Substitutions in an antibody Fv against a bacterial DUF86 domain-containing protein

Target sequence: MSPRPWYVRIDDILDAMTNIRTFIDGLTEDTFVSDKKSIRAVAYEIAVIGEAVRHLPAEVKERYTTVPWPRLQAMRNVVIHEYFRIDVDLLWHTVVENLLPLEETLRAIRDAEDG

Starting Fv, numbered sequentially along each chain: VH: QVQLVESGGGVVQPGRSLRLSCAASGFTLSSYTMHWVRQAPGKGLEWVAIILSRRGNKYYADSVKGRFTISRDNSKNTLHLQMNSLRAEDTAIYYCARYHIIYDSSGKLIREDVWGQGTTVTVSS VL: QSVLTQPPSVSEAPRQRVTISCSGSSSDTVTYSANWYQQFPGKAPKLLIYYVSNRPSGVSDRFSGSKSGTSASLAISGLQSEDEAYYYCAAFDIFLGSYVFGGGTKLTVL

A model of the two together, with the target as the first chain:
Amino acid sequence: MSPRPWYVRIDDILDAMTNIRTFIDGLTEDTFVSDKKSIRAVAYEIAVIGEAVRHLPAEVKERYTTVPWPRLQAMRNVVIHEYFRIDVDLLWHTVVENLLPLEETLRAIRDAEDG
Amino acid sequence: QVQLVESGGGVVQPGRSLRLSCAASGFTLSSYTMHWVRQAPGKGLEWVAIILSRRGNKYYADSVKGRFTISRDNSKNTLHLQMNSLRAEDTAIYYCARYHIIYDSSGKLIREDVWGQGTTVTVSS
Amino acid sequence: QSVLTQPPSVSEAPRQRVTISCSGSSSDTVTYSANWYQQFPGKAPKLLIYYVSNRPSGVSDRFSGSKSGTSASLAISGLQSEDEAYYYCAAFDIFLGSYVFGGGTKLTVL
């Protein structure tokens, strides 16, 4: 069977980011770190993002150097430790500082490939 | 009005201790992540310590780990930095800062910084 | 860990445009979310730009931010003597769990 086109992995990342925005809507740092449902939902989406990046061809990652692919792929390992222990304090900063600001760059990649 | 005011700086000999304070007004300090940042004379900004909101997890730069302790006194709405075993290289202006990111209804990230004016620590023989 | 590299100094004539760079490592950088601070001697840093290109309320539109590749840039147009200060880029490093500051750039208005 043919593998999925690589740009589907970009769609998977963008969908996960949209889900994260939904899960943190109306939360602040203080309220997020006590909201167990949102914490686990966000952590799952970060793992989805890391897996999608892992499946991107090296050629794609070399073409689009404006995205920090190694950081995106490793992000799960920084905030989710052994046996799914989540560093909830770091998770909020990871999402709002490092992850969500990348959405525009990723959409530009997707738009360029539709084109 | 949201404000941070540092105090407790001074001149001390190497090996001694000093305790810095940062009084917060206009907000509840324990609801926010708080930082200490320092600047040695003629040098750039260096992050020193962070205490996270609510749970109060603490992180330190390698250069101060084991010697400095960040803490807060919620009854006085005050952040502290206990500095032990001081060295000449700890000489700096020390700032406290509140970091806050707001995710508005349109999905835009808005960042709000609050910095104190700093307190000077000099470690010399 | 991430290192943010800035030129130690830049200079330019009044009313001209100056650009200050902030470079991360070639393979892993946080400059895509870079913040910029202005600092006058003896004063606390002031946030000028956050997340590459956003200006806080009250910051002149003469200050702008951008990125290209693994670098972020602060541009100051219509340069004035009052812009003479130190400028720092900074970003959140998830591996440190805190901010990383560039070494700072002294801007001189000639």

All structures and binding effects here are model predictions, and experiments might show otherwise.

The first variant changed light-chain V to D at position 30, where the valine rested against target R71. Incorporating it was predicted to reduce affinity, and the starting design remained the current lead. No reliable pose emerged. An aspartate might have paired with the arginine, but light-chain D28 and D93 already did so, and more negative charge may have been unwelcome.

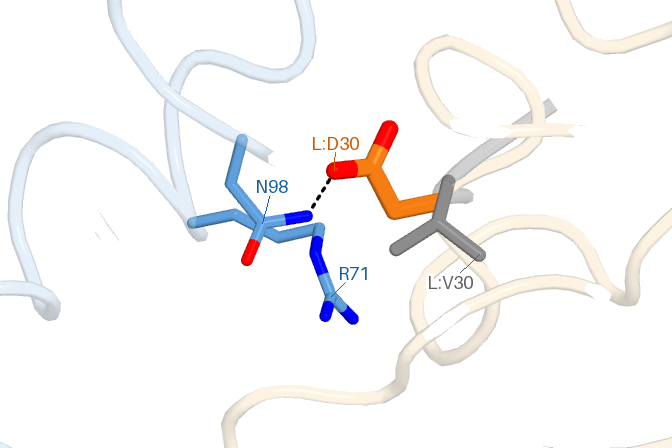
Light-chain V to D at position 30 near target R71 and N98, with the old side chain gray, the new one orange and target residues blue. Only one of the repeated predictions is pictured each time, with dashes for its possible hydrogen bonds; some don't hold up in repeat predictions, and the text doesn't count them.

Heavy-chain S to N at position 31 replaced a serine that grazed target D30. It was evaluated for its effect on binding, and the prediction was neutral, so it was not kept. The asparagine was just as peripheral, which probably explains the indifference.

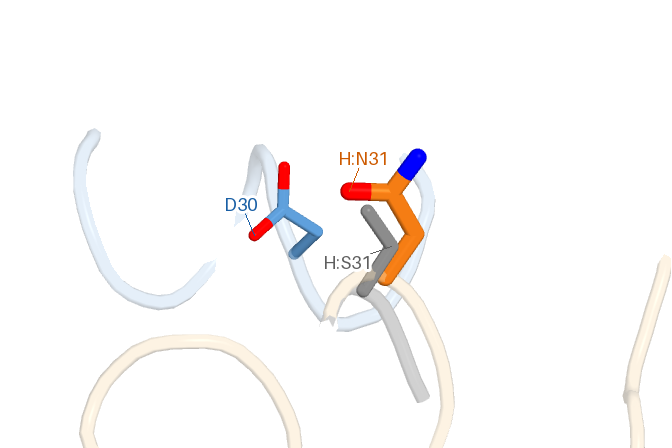
Heavy-chain S to N at position 31, with target D30.

The next variant combined heavy-chain S to T at position 31 and Y to T at position 103 with light-chain Y to K at position 32. Y103 had hydrogen-bonded to target R21 and lain against L100, while Y32 had contacted target P68 and L102 and hydrogen-bonded to N98. Should the binder carry all three, the model indicated, its affinity would fall. The variant could not be placed with confidence. Losing two aromatic surfaces was a plausible cause, though neither loss was tested alone.

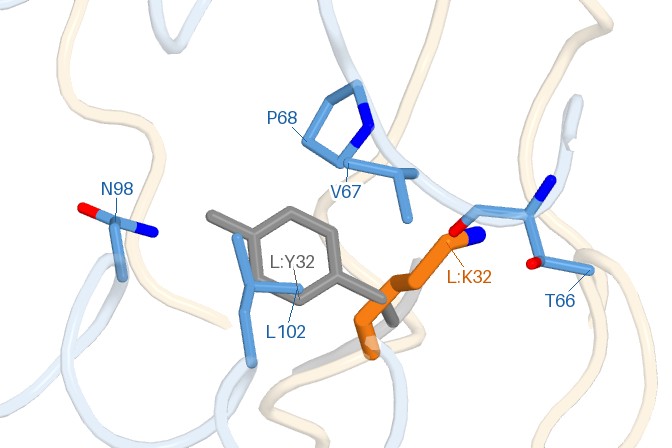
Light-chain Y to K at position 32, with target P68, N98 and L102.

Light-chain I to Y at position 94 altered a residue nestled among target M75, V78, T94 and N98. Incorporating it was predicted to boost affinity, and this variant became the current lead. The tyrosine kept those neighbors, reached target R71 and hydrogen-bonded to its backbone. A long ring with a polar tip apparently suited a partly nonpolar site with a backbone partner at its edge.

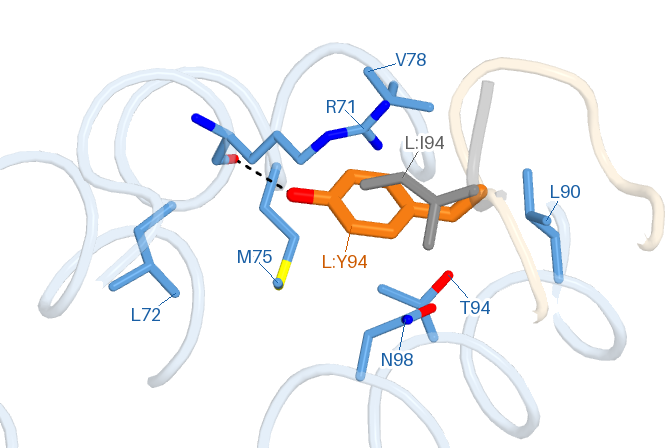
Light-chain I to Y at position 94, with target R71, M75, V78, T94 and N98.

Heavy-chain S to L at position 53 came next, with light-chain Y to R at position 94 and F to P at position 95. S53 had hydrogen-bonded to target E29 and D89, Y94 had occupied the site just described, and F95 had covered target R71, A74 and V78. The computed verdict on binding was strongly unfavorable. No dependable pose was found. Leucine lacks a hydroxyl, arginine brought positive charge toward target R71, and proline restricts the backbone, so any could have contributed.

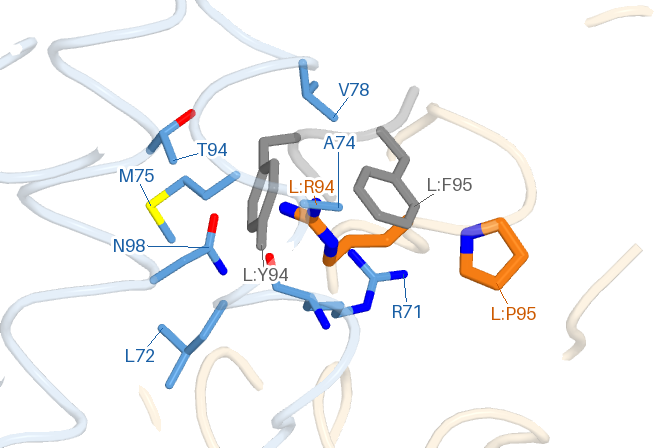
Light-chain Y to R at position 94 and F to P at position 95, overlaid on the earlier pose, with target R71, M75 and V78.

Another variant made heavy-chain N to F at position 57, G to A at position 107 and R to N at position 111, plus light-chain Y to D at position 99. N57 had hydrogen-bonded to target D87, and G107 had skirted target R21. R111 had formed a salt bridge, and Y99 a hydrogen bond, with target E97. With these changes, affinity was expected to fall sharply. The binding geometry was uncertain, but removing two partners of E97 and setting a like charge beside it was a likely liability.

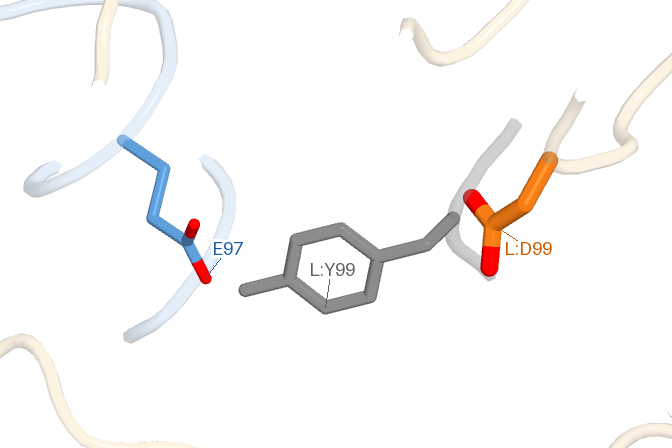
Light-chain Y to D at position 99, overlaid on the earlier pose, with target E97.

Heavy-chain S to G at position 31, S to D at position 53 and G to Y at position 56 were joined by light-chain F to W at position 95. The serines had hydrogen-bonded to target D30, E29 and D89, G56 had brushed D89, and F95 had lain on target R71, A74 and V78. Incorporating the set was predicted to reduce affinity greatly. Again no pose was trustworthy. An aspartate between target carboxylates may have been repelled, although the added bulk elsewhere could also have mattered.

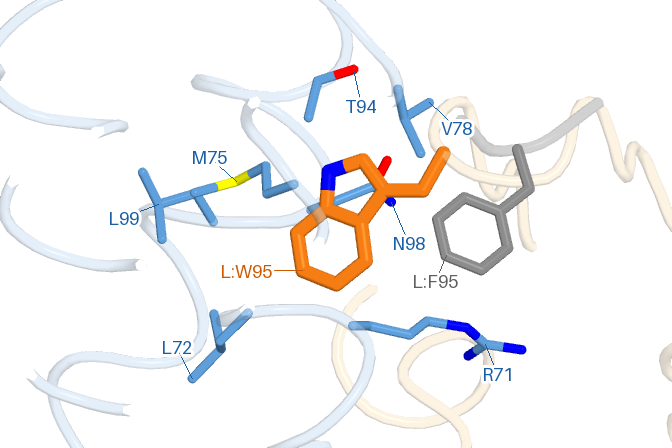
Light-chain F to W at position 95, with target R71, M75 and V78.

Light-chain Y to L at position 94 exchanged the ring that spanned target R71, M75, V78, T94 and N98. Its effect on binding was computed to be unfavorable. Leucine retained M75, V78 and T94 but lost N98 and R71, including the backbone hydrogen bond. Like the original isoleucine, it seemed to supply nonpolar contact without tyrosine's reach or hydroxyl.

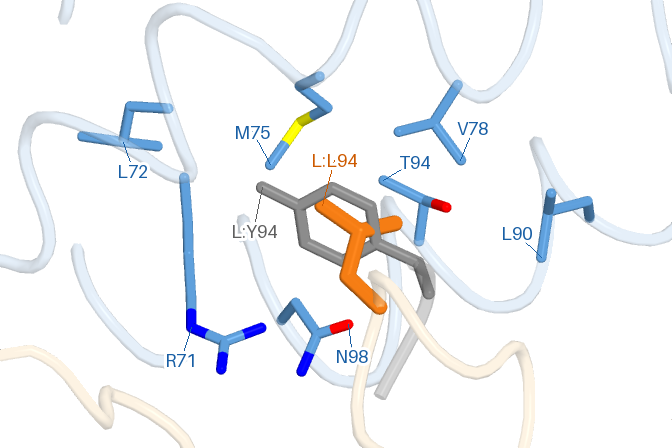
Light-chain Y to L at position 94, with target R71, M75, V78 and T94.

Heavy-chain L to F at position 52 concerned a leucine lying against target D89 and L90. With phenylalanine there, affinity was expected to rise, and the variant became the current lead. The ring kept D89 and traded L90 for target H93, while heavy-chain R54 gained contact with target D30. Aromatic contact with the histidine may have outweighed the hydrogen bonds that heavy-chain S53 lost to D89.

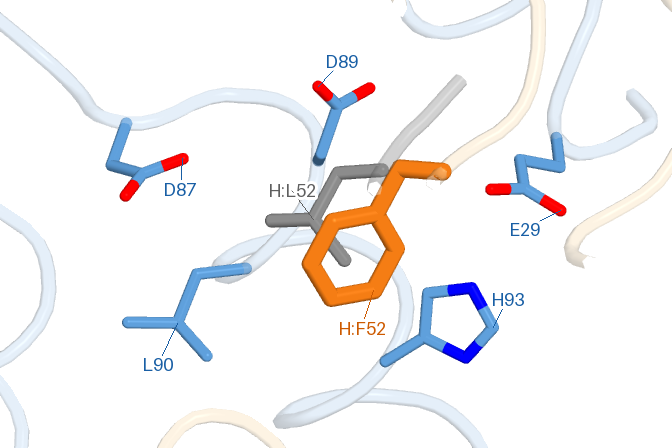
Heavy-chain L to F at position 52, with target D89, L90 and H93.

Heavy-chain T to S at position 33 and Y to V at position 103 were tried with light-chain V to A at position 30. T33 had hydrogen-bonded to target E29 and H93, Y103 now lay on target I24 and L100, and V30 only grazed target R71. Incorporating them was predicted to boost affinity, and all were carried forward. Serine preserved the hydrogen bonds and added a backbone one to E29, valine kept I24, and alanine made no lasting contact. Smaller side chains perhaps let the loops settle better, but none could be credited individually.

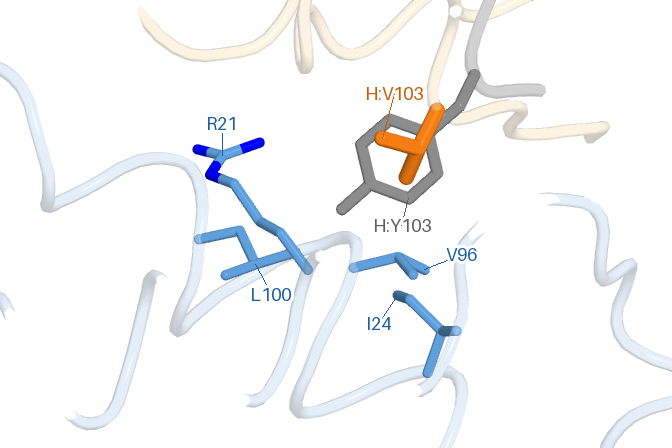
Heavy-chain Y to V at position 103, with target I24 and L100.

The following variant paired heavy-chain I to Y at position 50 and G to E at position 107 with light-chain Y to L at position 94 and Y to F at position 99. I50 had no stable target contact. G107 had hydrogen-bonded through its backbone to target R21, Y94 to the backbone of target R71, and Y99 to target E97. The prediction for binding was strongly unfavorable. Y50 and F99 both met target H93 and E107 leaned on R21, but the bonds from both former tyrosines vanished, as did that from heavy-chain S33 to H93. Extra packing apparently failed to replace polar anchors, and L94 had already fared poorly alone.

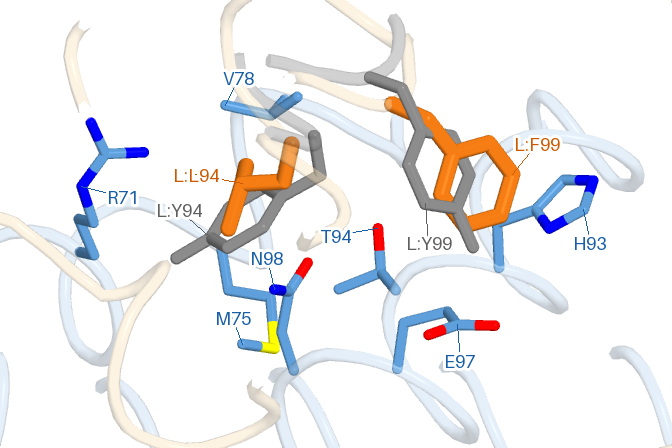
Light-chain Y to L at position 94 and Y to F at position 99, with target R71, M75, H93 and E97.

Light-chain G to M at position 97 added a side chain where glycine had scarcely reached target L90. Should the binder carry it, the model suggested, affinity would hold steady, and the current lead was retained. Methionine did settle against L90, but hydrogen bonds to target E29 and E97 were lost elsewhere, possibly cancelling the gain.

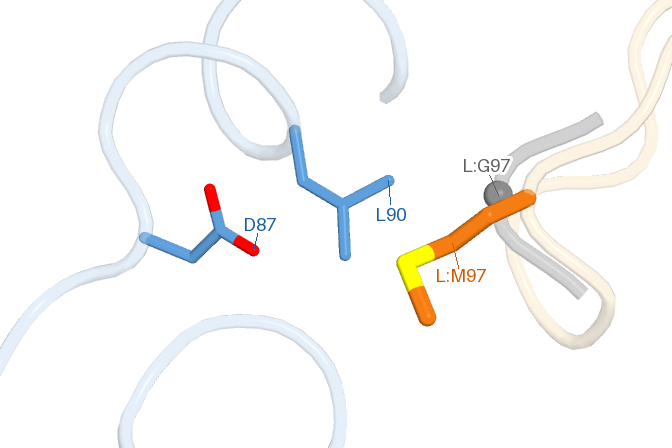
Light-chain G to M at position 97, with target D87 and L90.

Heavy-chain S to T at position 31 and L to I at position 109 accompanied light-chain S to A at position 33. S31 had touched target D30, L109 had rested on target L100 and P101, and S33 had hydrogen-bonded to target N98 and the E97 backbone. Incorporating these was predicted to boost affinity, giving a new current lead. T31 kept D30, I109 added target V96, and A33 exchanged its hydrogen bonds for contact with P101. Heavy-chain V103 also met target W92 and paired backbone to backbone with G26 and L27. That closer fit may explain the joint benefit.

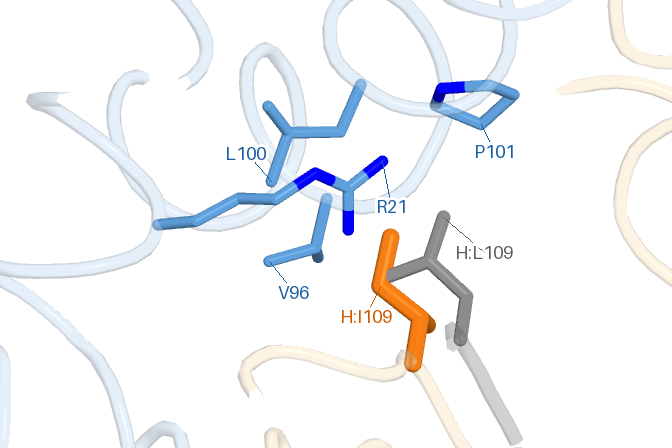
Heavy-chain L to I at position 109, with target V96, L100 and P101.

Heavy-chain S to G at position 106 removed a side chain with no persistent target contact. Its computed effect on binding was neutral, and it was not adopted. Glycine only skimmed target D25, suggesting that little depended on this side chain.

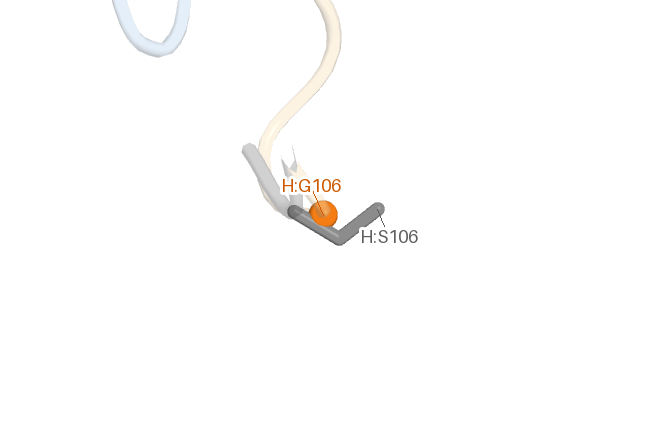
Heavy-chain S to G at position 106, with no target residue near enough to draw.

Heavy-chain N to S at position 57 was combined with light-chain T to G at position 31, A to I at position 34 and F to I at position 95. N57 had hydrogen-bonded to target D89, F95 had covered target R71 and V78, and the other two had no regular target contact. With all four, affinity was expected to rise, and the variant became the current lead. S57 engaged D89 through both side chain and backbone, I95 kept the ring's partners, G31 made only glancing contacts and I34 none. Light-chain A33 gained a backbone pairing with target E97. Closer backbone approach may have helped, though the contributions were not separated.

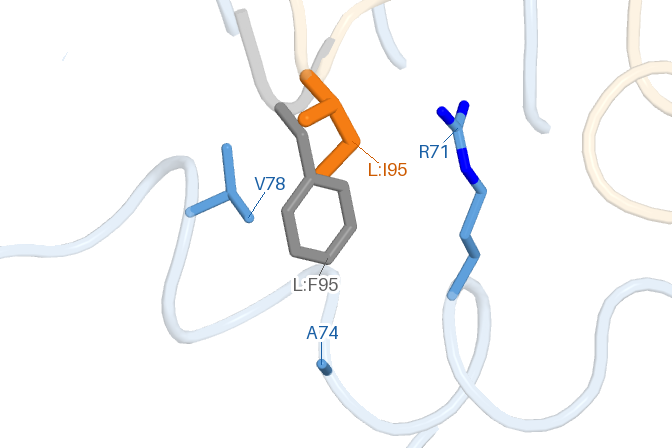
Light-chain F to I at position 95, with target R71, A74 and V78.

Heavy-chain F to Y at position 52 and S to N at position 105 came with light-chain F to N at position 92. F52 had contacted target D89 and H93, S105 had brushed target D25 and G26, and F92 had stretched across target L90, H93 and E97. Incorporating them was predicted to reduce affinity. The heavy-chain replacements kept their contacts, whereas N92 gained a hydrogen bond to target N98 but lost L90 and H93. Light-chain Y99 also lost its bond to E97. The missing ring at position 92 was the likeliest cause.

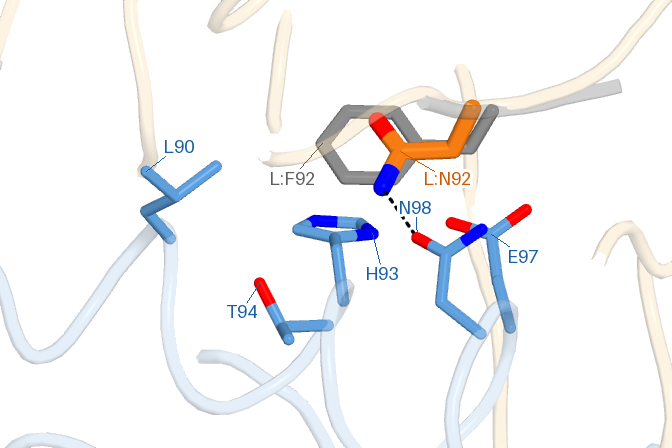
Light-chain F to N at position 92, with target L90, H93, E97 and N98.

Heavy-chain R to M at position 55 and S to K at position 57 were tested with light-chain A to D at position 30. R55 had leaned on target V88, S57 had gripped target D89, and A30 had lightly touched target T66, P68 and L102. The computed call on binding was unfavorable. M55 shifted to D89, K57 formed a salt bridge with target D87, and light-chain D30 barely reached target P68 and R71. The bridge apparently did not compensate for lost hydrogen bonds to D89 and to the target backbone at V96 and E97.

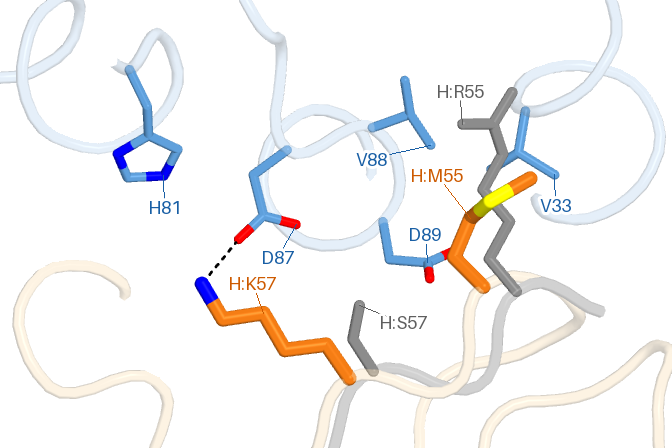
Heavy-chain R to M at position 55 and S to K at position 57, with target D87, V88 and D89.

The best design overall was therefore the variant that introduced heavy-chain S57 and light-chain G31, I34 and I95. It had a confidently modelled interface and was predicted to bind far better than the starting Fv.

Final sequence: VH: QVQLVESGGGVVQPGRSLRLSCAASGFTLSTYSMHWVRQAPGKGLEWVAIIFSRRGSKYYADSVKGRFTISRDNSKNTLHLQMNSLRAEDTAIYYCARYHIIVDSSGKIIREDVWGQGTTVTVSS VL: QSVLTQPPSVSEAPRQRVTISCSGSSSDTAGYAINWYQQFPGKAPKLLIYYVSNRPSGVSDRFSGSKSGTSASLAISGLQSEDEAYYYCAAFDYILGSYVFGGGTKLTVL

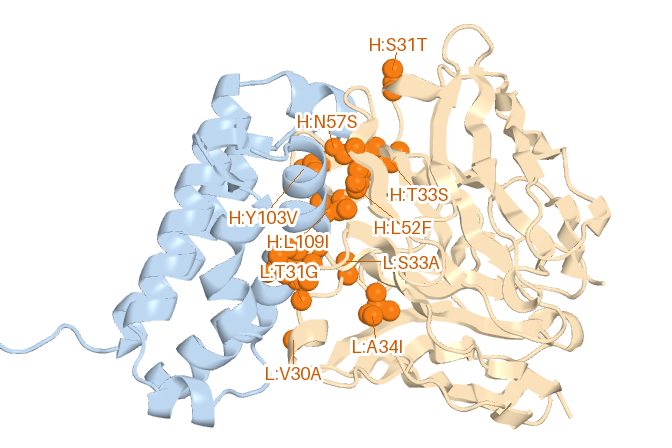
The final complex, with the target pale blue, the binder pale orange and side chains that differ from the start as orange spheres.

The predictions favored tyrosine at light-chain 94, bridging target M75 and V78 to the R71 backbone, and phenylalanine at heavy-chain 52, against target D89 and H93. These were the individually supported gains. Evidence from combined substitutions favored keeping an aromatic ring at light-chain 92, a tyrosine at light-chain 99 for target E97, and small hydroxyl residues at heavy-chain 33, 53 and 57 for target E29, H93 and D89. Branched nonpolar residues suited heavy-chain 103 and 109, against target I24, W92 and V96, and light-chain 95, against V78. Light-chain D28 and D93 provided the charge partners for target R71.

The predictions argued against leucine at light-chain 94 and aspartate at light-chain 30 and, less certainly, against acids facing the target's carboxylates or trading established hydrogen bonds for bulk.